# Side-chain changes in a minibinder against a Paenibacillus zinc ribbon domain-containing protein

The target is a zinc ribbon domain-containing protein from Paenibacillus.

Target sequence: MNIIQKVKQGATDAAKLAQNKVEITKYKSQVASKEREVERYQMLIGQAVFLSFQAGEPYPVTSRTTITEHCKVIVHLQKDIEALEQQIMNLKREKVCVCGTVISQEAYYCSMCGKKYIGFK

Starting binder sequence: SEEEEEFEELLEELLEEIEEYAEKFLDRIKEKLEEKIEELKEGDISAEELERYARWYLESFEDALENYVDEKLEKLIELEEEVEEAIEEVQ

All structures and shifts in binding described here are computed predictions, with no measurement to confirm them.

## L11E

Binder L11, in the first helix, rests against target V22, T25 and K26. With glutamate in its place, predicted binding is greatly reduced, and no reliable bound arrangement emerges. The likely cost is partly burying a charge, which nearby target K26 apparently cannot offset. The starting sequence remains the working design.

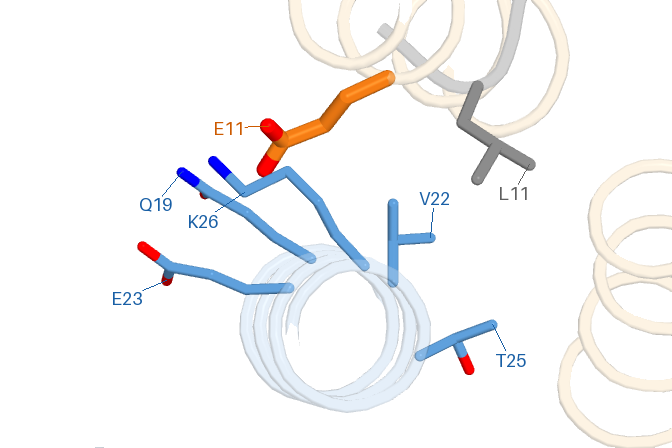
L11E beside target V22, T25 and K26, with the old side chain in gray, the new one in orange and target residues in blue. In every panel, a dashed line is a polar contact in that particular model; the text goes by what most predictions agree on, which may be fewer bonds.

## L11E, E20A, I37V and L65F

The same glutamate now comes with changes at binder E20, which has no stable partner, I37, which touches target I3 and I4, and L65, which covers target A14, A15 and A18. Predicted binding is again sharply reduced, and the complex is poorly defined. L11E alone is enough for such a loss, so this discarded variant says little about the other changes.

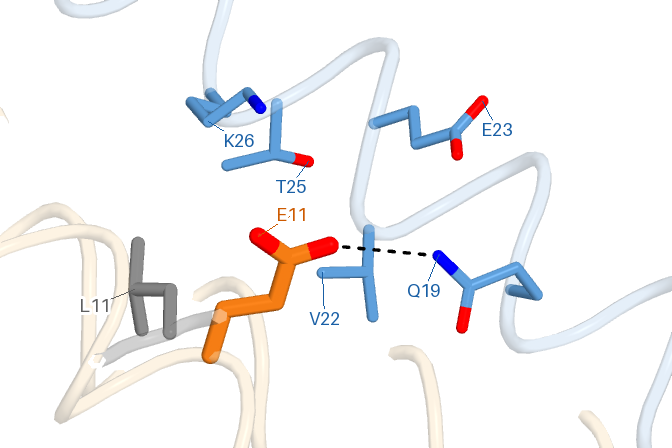
The L11E change of this variant, near target V22, T25 and K26.

## F7N

The ring of binder F7 lies on target T25 and S29. Exchanging it for asparagine leaves predicted binding greatly reduced, and F7 stays. The new contacts are uncertain, but a short amide probably cannot replace the broad surface of a ring, even beside polar residues.

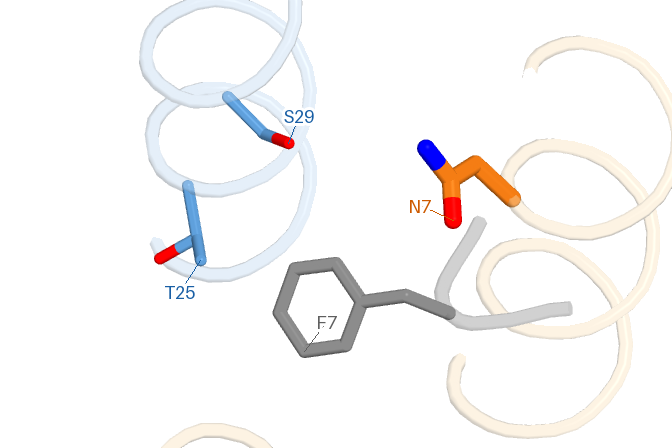
F7N overlaid on the working design's pose, with target T25 and S29.

## L73Q

In the binder's second helix, L73 meets target K21, V22 and T25. Predicted binding is strongly reduced by glutamine, and the change is dropped. The binder finds no dependable placement. Glutamine is close to leucine in size, so its polarity is the likelier problem against valine and the hydrocarbon stem of lysine.

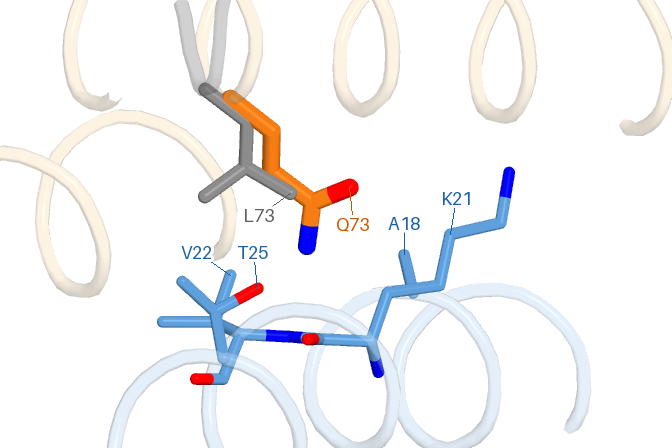
L73Q overlaid on the working design's pose, with target K21, V22 and T25.

## E66T

Binder E66 forms a salt bridge with target K21. When it becomes threonine, predicted binding is greatly reduced, so glutamate is retained. No trustworthy geometry results, though a short, neutral side chain would be expected to lose the charge pair. Threonine is also less favorable in a helix.

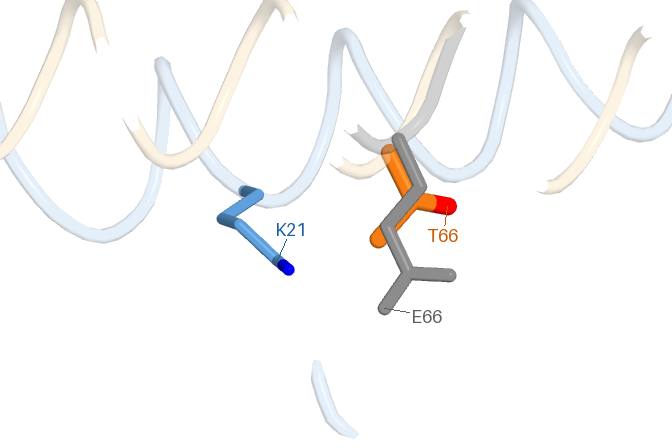
E66T with target K21.

## E4H, L11I, E51F and F61V

Binder E4 hydrogen-bonds to target S33 and pairs with target R36, while binder L11 sits on target V22, T25 and K26. In the second helix, E51 grazes target I3, and F61 covers target A11 and A14. Changed together, they give greatly reduced predicted binding, and the variant is set aside. With the complex unresolved, the lost charge, the reshaped side chain at position 11 and the smaller one at position 61 all remain possible causes.

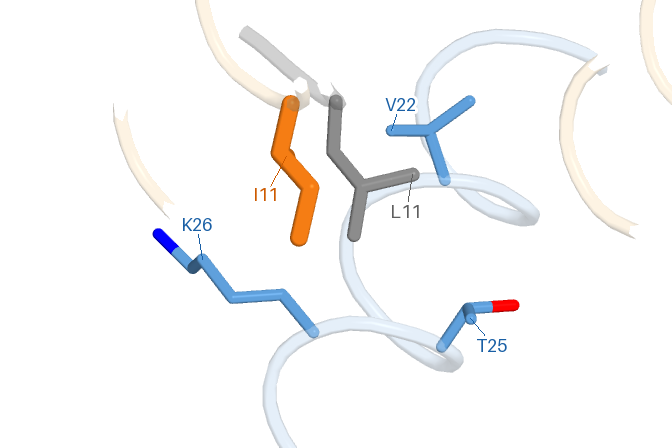
L11I with target V22, T25 and K26.

## F7V and I37V

Valine replaces both binder F7, which contacts target T25 and S29, and binder I37, which contacts target I3 and I4. Predicted binding is sharply reduced, with no clear docking, and neither change is kept. Loss of the ring would fit the F7N result, but I37V is never tested alone and may contribute.

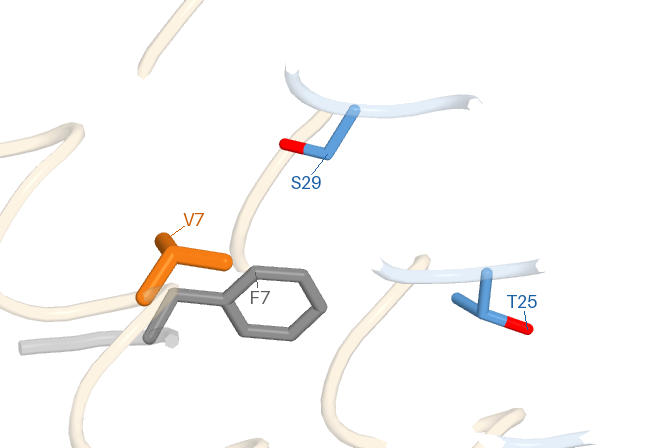
F7V with target T25 and S29.

## F61H

Binder F61 lies over target A11 and A14. Histidine here leaves predicted binding greatly reduced and is not adopted. Its contacts cannot be assigned with confidence. The alanine methyl groups offer no hydrogen-bond partner, which plausibly makes them a poor match for a smaller, more polar ring.

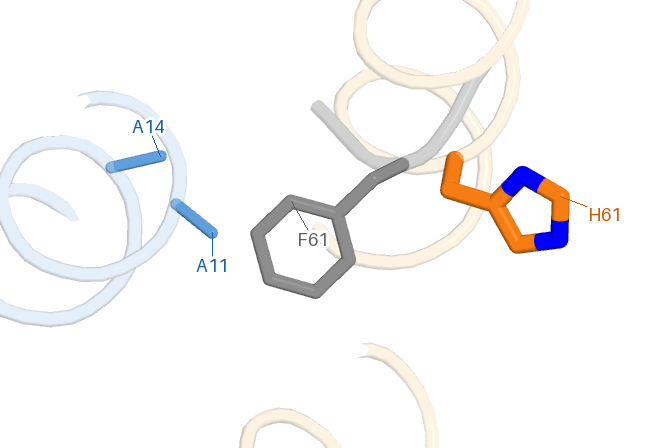
F61H overlaid on the working design's pose, with target A11 and A14.

## L11Y

Tyrosine takes the place of binder L11 against target V22, T25 and K26. Predicted binding is improved, and this variant becomes the working design.

Y11 keeps target T25 and K26 but gives up V22. Elsewhere, binder E80 gains a hydrogen bond to target S29, and binder E84 settles against target R36. Binder E4 loses its bridge to R36 and approaches the like-charged target E37, while binder F7 and E8 lose packing on target S29 and K26, respectively. A broad, uncharged ring probably suits the threonine and the lysine stem better than glutamate does, although the surrounding rearrangement may also matter.

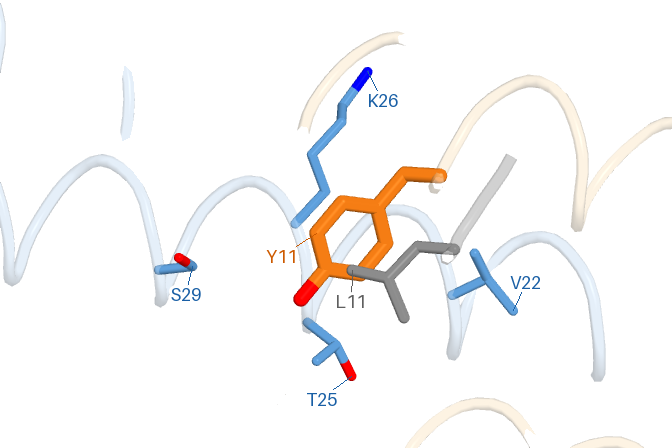
L11Y with target V22, T25, K26 and S29.

## I18Y and L58I

Binder I18 touches target A18 and Q19, and binder L58 lies against target G10 and A11. Predicted binding is strongly reduced by this pair of changes, and the working design stands. No convincing complex forms. Small target residues let helices approach closely, perhaps leaving little room for a bulky ring or a repositioned branch.

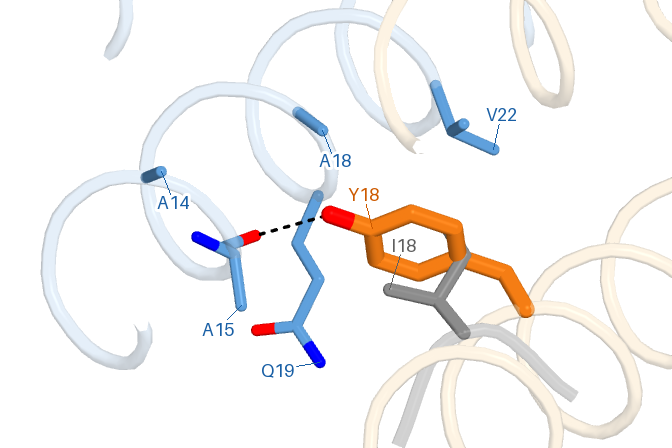
I18Y with target A15, A18, Q19 and V22.

## L14F

Binder L14 leans on target V22. With phenylalanine, predicted binding is reduced, so leucine stays. The ring touches the same valine, and the contacts do not explain the loss.

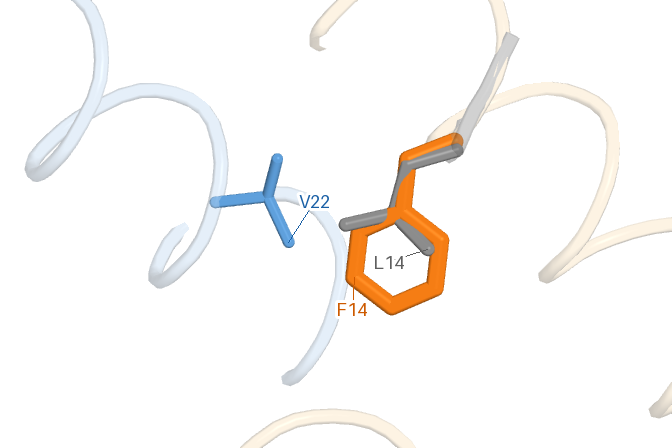
L14F with target V22.

## I77H and E80T

Binder I77 contacts target T25, and binder E80 hydrogen-bonds to target S29. The variant shows reduced predicted binding and is not kept. Neither H77 nor T80 holds a lasting contact. Farther away, binder L15 loses its backbone hydrogen bond with target Q19, and binder I18 loses its packing on target A18 and Q19. Releasing this part of the second helix may loosen the first as well.

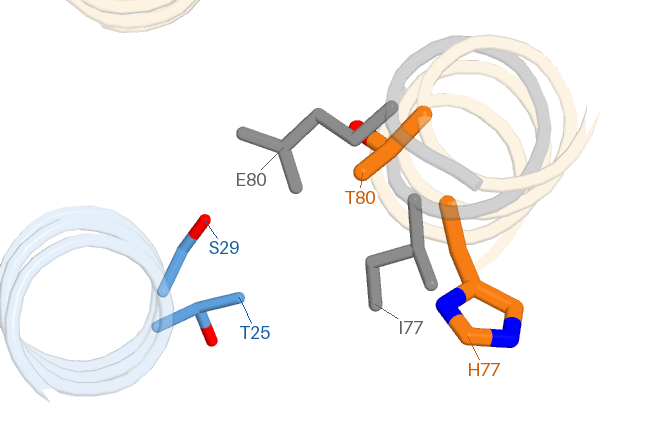
I77H and E80T with target T25 and S29.

## A22I, A54Q, L65W and D70Q

Binder A22 just reaches target A15, A54 meets target I3, L65 rests on target A14 and A18, and D70 pairs with target K21. Predicted binding is greatly reduced when all four change, and none is carried forward. The bound geometry is uncertain. Larger side chains may crowd a close-fitting surface, and D70Q removes a charge, but these effects cannot be separated.

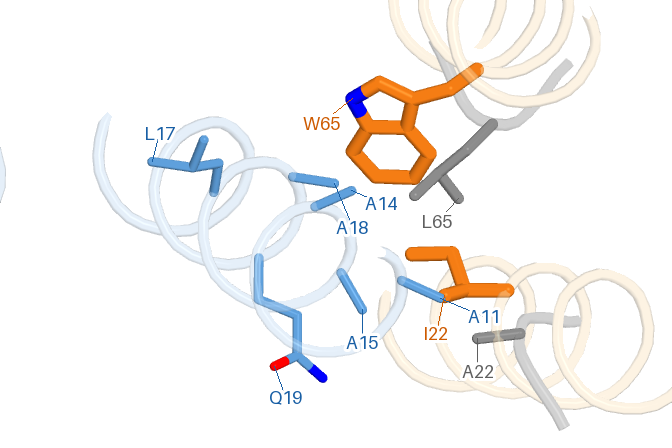
L65W and A22I overlaid on the working design's pose, with target A11, A14, A15 and A18.

## E19D, E51R, E80K and E84K

Binder E19 and E51 lightly touch target Q19 and I3, respectively. Binder E80 hydrogen-bonds to target S29, and E84 forms a salt bridge with target R36. After these changes, predicted binding is essentially unchanged, and the working design is retained.

D19 hydrogen-bonds to target Q19, R51 still only skims target I3, and K80 bonds to target S29 and S33. Against this, K84 places a positive charge beside target R36, and binder L15 loses its backbone bond with target Q19. Gains and losses may cancel, or these polar contacts may simply count for little.

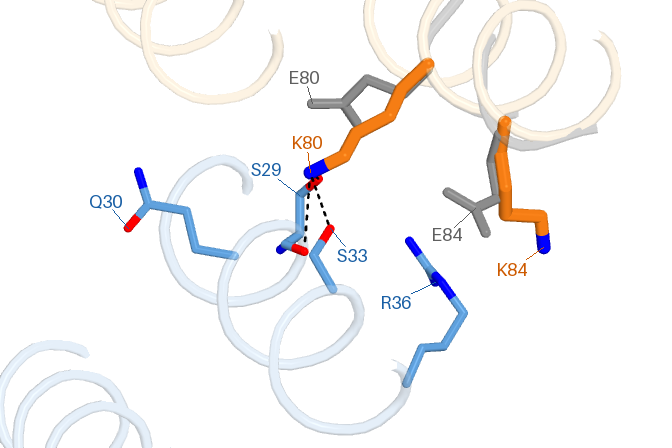
E80K and E84K with target S29, S33 and R36.

## E8T and E51Y

Binder E8 makes only glancing contact with target K26 and Q30, as binder E51 does with target I3. The two changes give improved predicted binding, and both enter the working design.

T8 hydrogen-bonds to target Q30, while Y51 remains at the fringe of target I3. Binder E4 gains packing on target Q30 and a salt bridge with target K34, and binder Y11 reaches target V22. The short threonine may let this end of the helix sit more snugly, though neither change is tested alone.

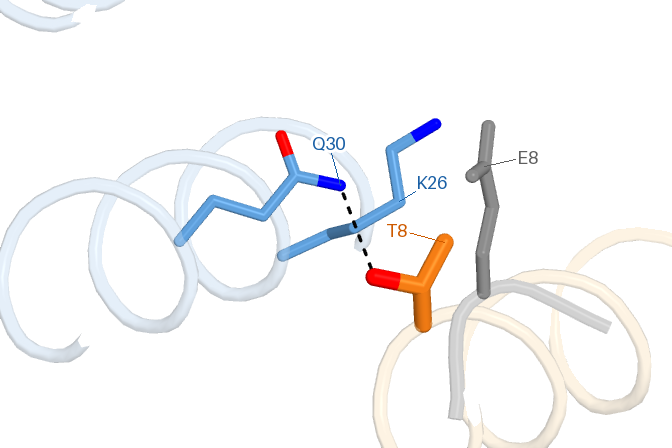
E8T with target K26 and Q30.

## L14N and L65G

Binder L14 covers target V22, and binder L65 covers target A14 and A18. Predicted binding is sharply reduced, without a well-defined complex, and both leucines stay. Each change removes hydrophobic surface, and glycine may also destabilize the second helix.

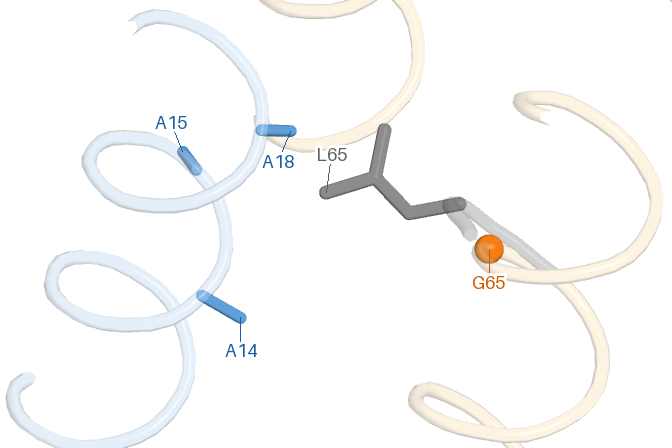
L65G overlaid on the working design's pose, with target A14, A15 and A18.

## L15G, I18V, F61Y and V69T

Binder L15 touches target Q19, V22 and E23 and has a backbone hydrogen bond with Q19. Binder I18 meets target A15, A18 and Q19, F61 rests on target A11, and V69 brushes target A18 and V22. Predicted binding is improved, and all four changes join the working design.

G15 keeps the backbone bond, V18 makes only light contact, Y61 spans target A11 and A14, and T69 fits against target A18. Binder T8 gains target K26, L65 regains target A15, and E66 recovers its bridge to target K21. Packing is lost between binder Y11, L26 and I29 and target V22, K8 and V7, respectively.

Smaller side chains on the first helix may let the second seat more closely, and tyrosine preserves the six-membered ring that histidine and valine lack. No single change can be given the credit.

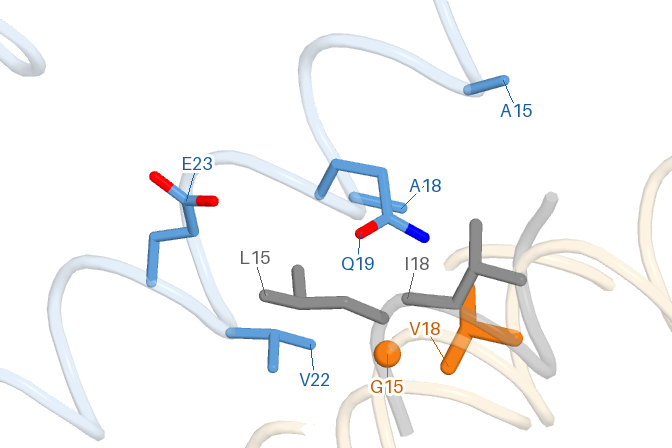
L15G and I18V with target A15, A18, Q19, V22 and E23.

## Y11N, L50M, L73Y and E80H

Binder Y11 lies on target T25, K26 and S29, and L50 grazes target I3. Binder L73 meets target K21, V22 and T25, and E80 bonds to target S29. Predicted binding is greatly reduced, and the variant is dropped. Its placement is unreliable, but the earlier single changes point to positions 11 and 73 as likely sources of the loss.

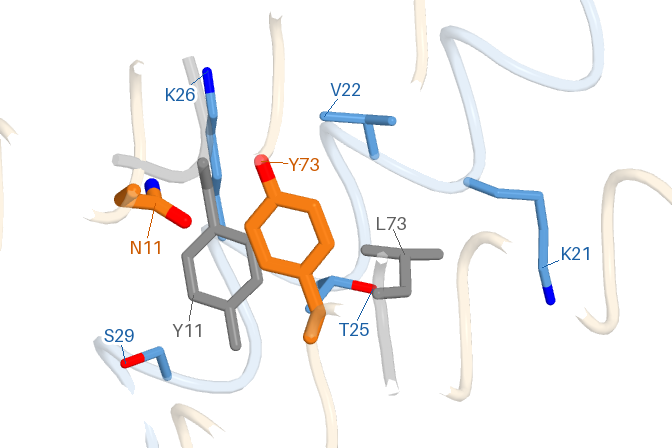
L73Y and Y11N with target K21, V22, T25, K26 and S29.

## The resulting design

The best design carries E8T, L11Y, L15G, I18V, E51Y, F61Y and V69T. Its predicted binding is greatly improved over the start, and its interface is modelled with confidence.

Final binder sequence: SEEEEEFTELYEELGEEVEEYAEKFLDRIKEKLEEKIEELKEGDISAEELYRYARWYLESYEDALENYTDEKLEKLIELEEEVEEAIEEVQ

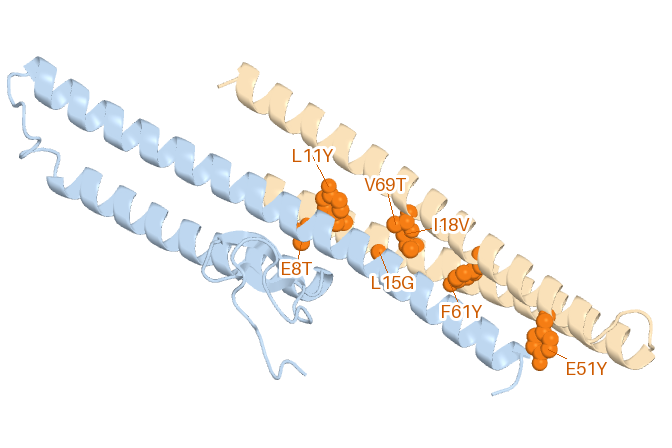
The final complex, with the target in pale blue, the binder in pale orange and side chains that differ from the start as orange spheres.

## What the target asks of a binder

The predictions favor a largely hydrophobic strip along the target's helical face. Around target V22, T25 and K26, they prefer tyrosine at binder position 11 and leucine at 14 and 73. Over the small residues from target G10 to A18, the favored designs place binder L58, L65 and phenylalanine or tyrosine at 61. Binder L33, I37, Y51 and A54 cover the patch of target I3, I4 and V7, though none is tested alone. Binder F7 matters in the starting design and is worth keeping, although it is not among the final design's main contacts.

Polar partners border this strip. The modelled interface sets acidic binder E66 and D70 beside target K21, E12 beside target K26, E4 beside target K34 and the hydroxyl of T8 beside target Q30. Of these, only E66 is supported by a single change. Binder positions 51, 80 and 84 tolerate charge reversal, and 15 and 18 accept smaller residues, at least in the combinations tried.

The predictions argue against glutamate at binder position 11, asparagine at 7, histidine at 61, glutamine at 73, phenylalanine at 14 and threonine at 66. Less certainly, since the evidence comes from combined changes, they also disfavor bulky additions at 18, 22 and 65, opposite the target's alanines, and giving up the contacts at 77 and 80 together.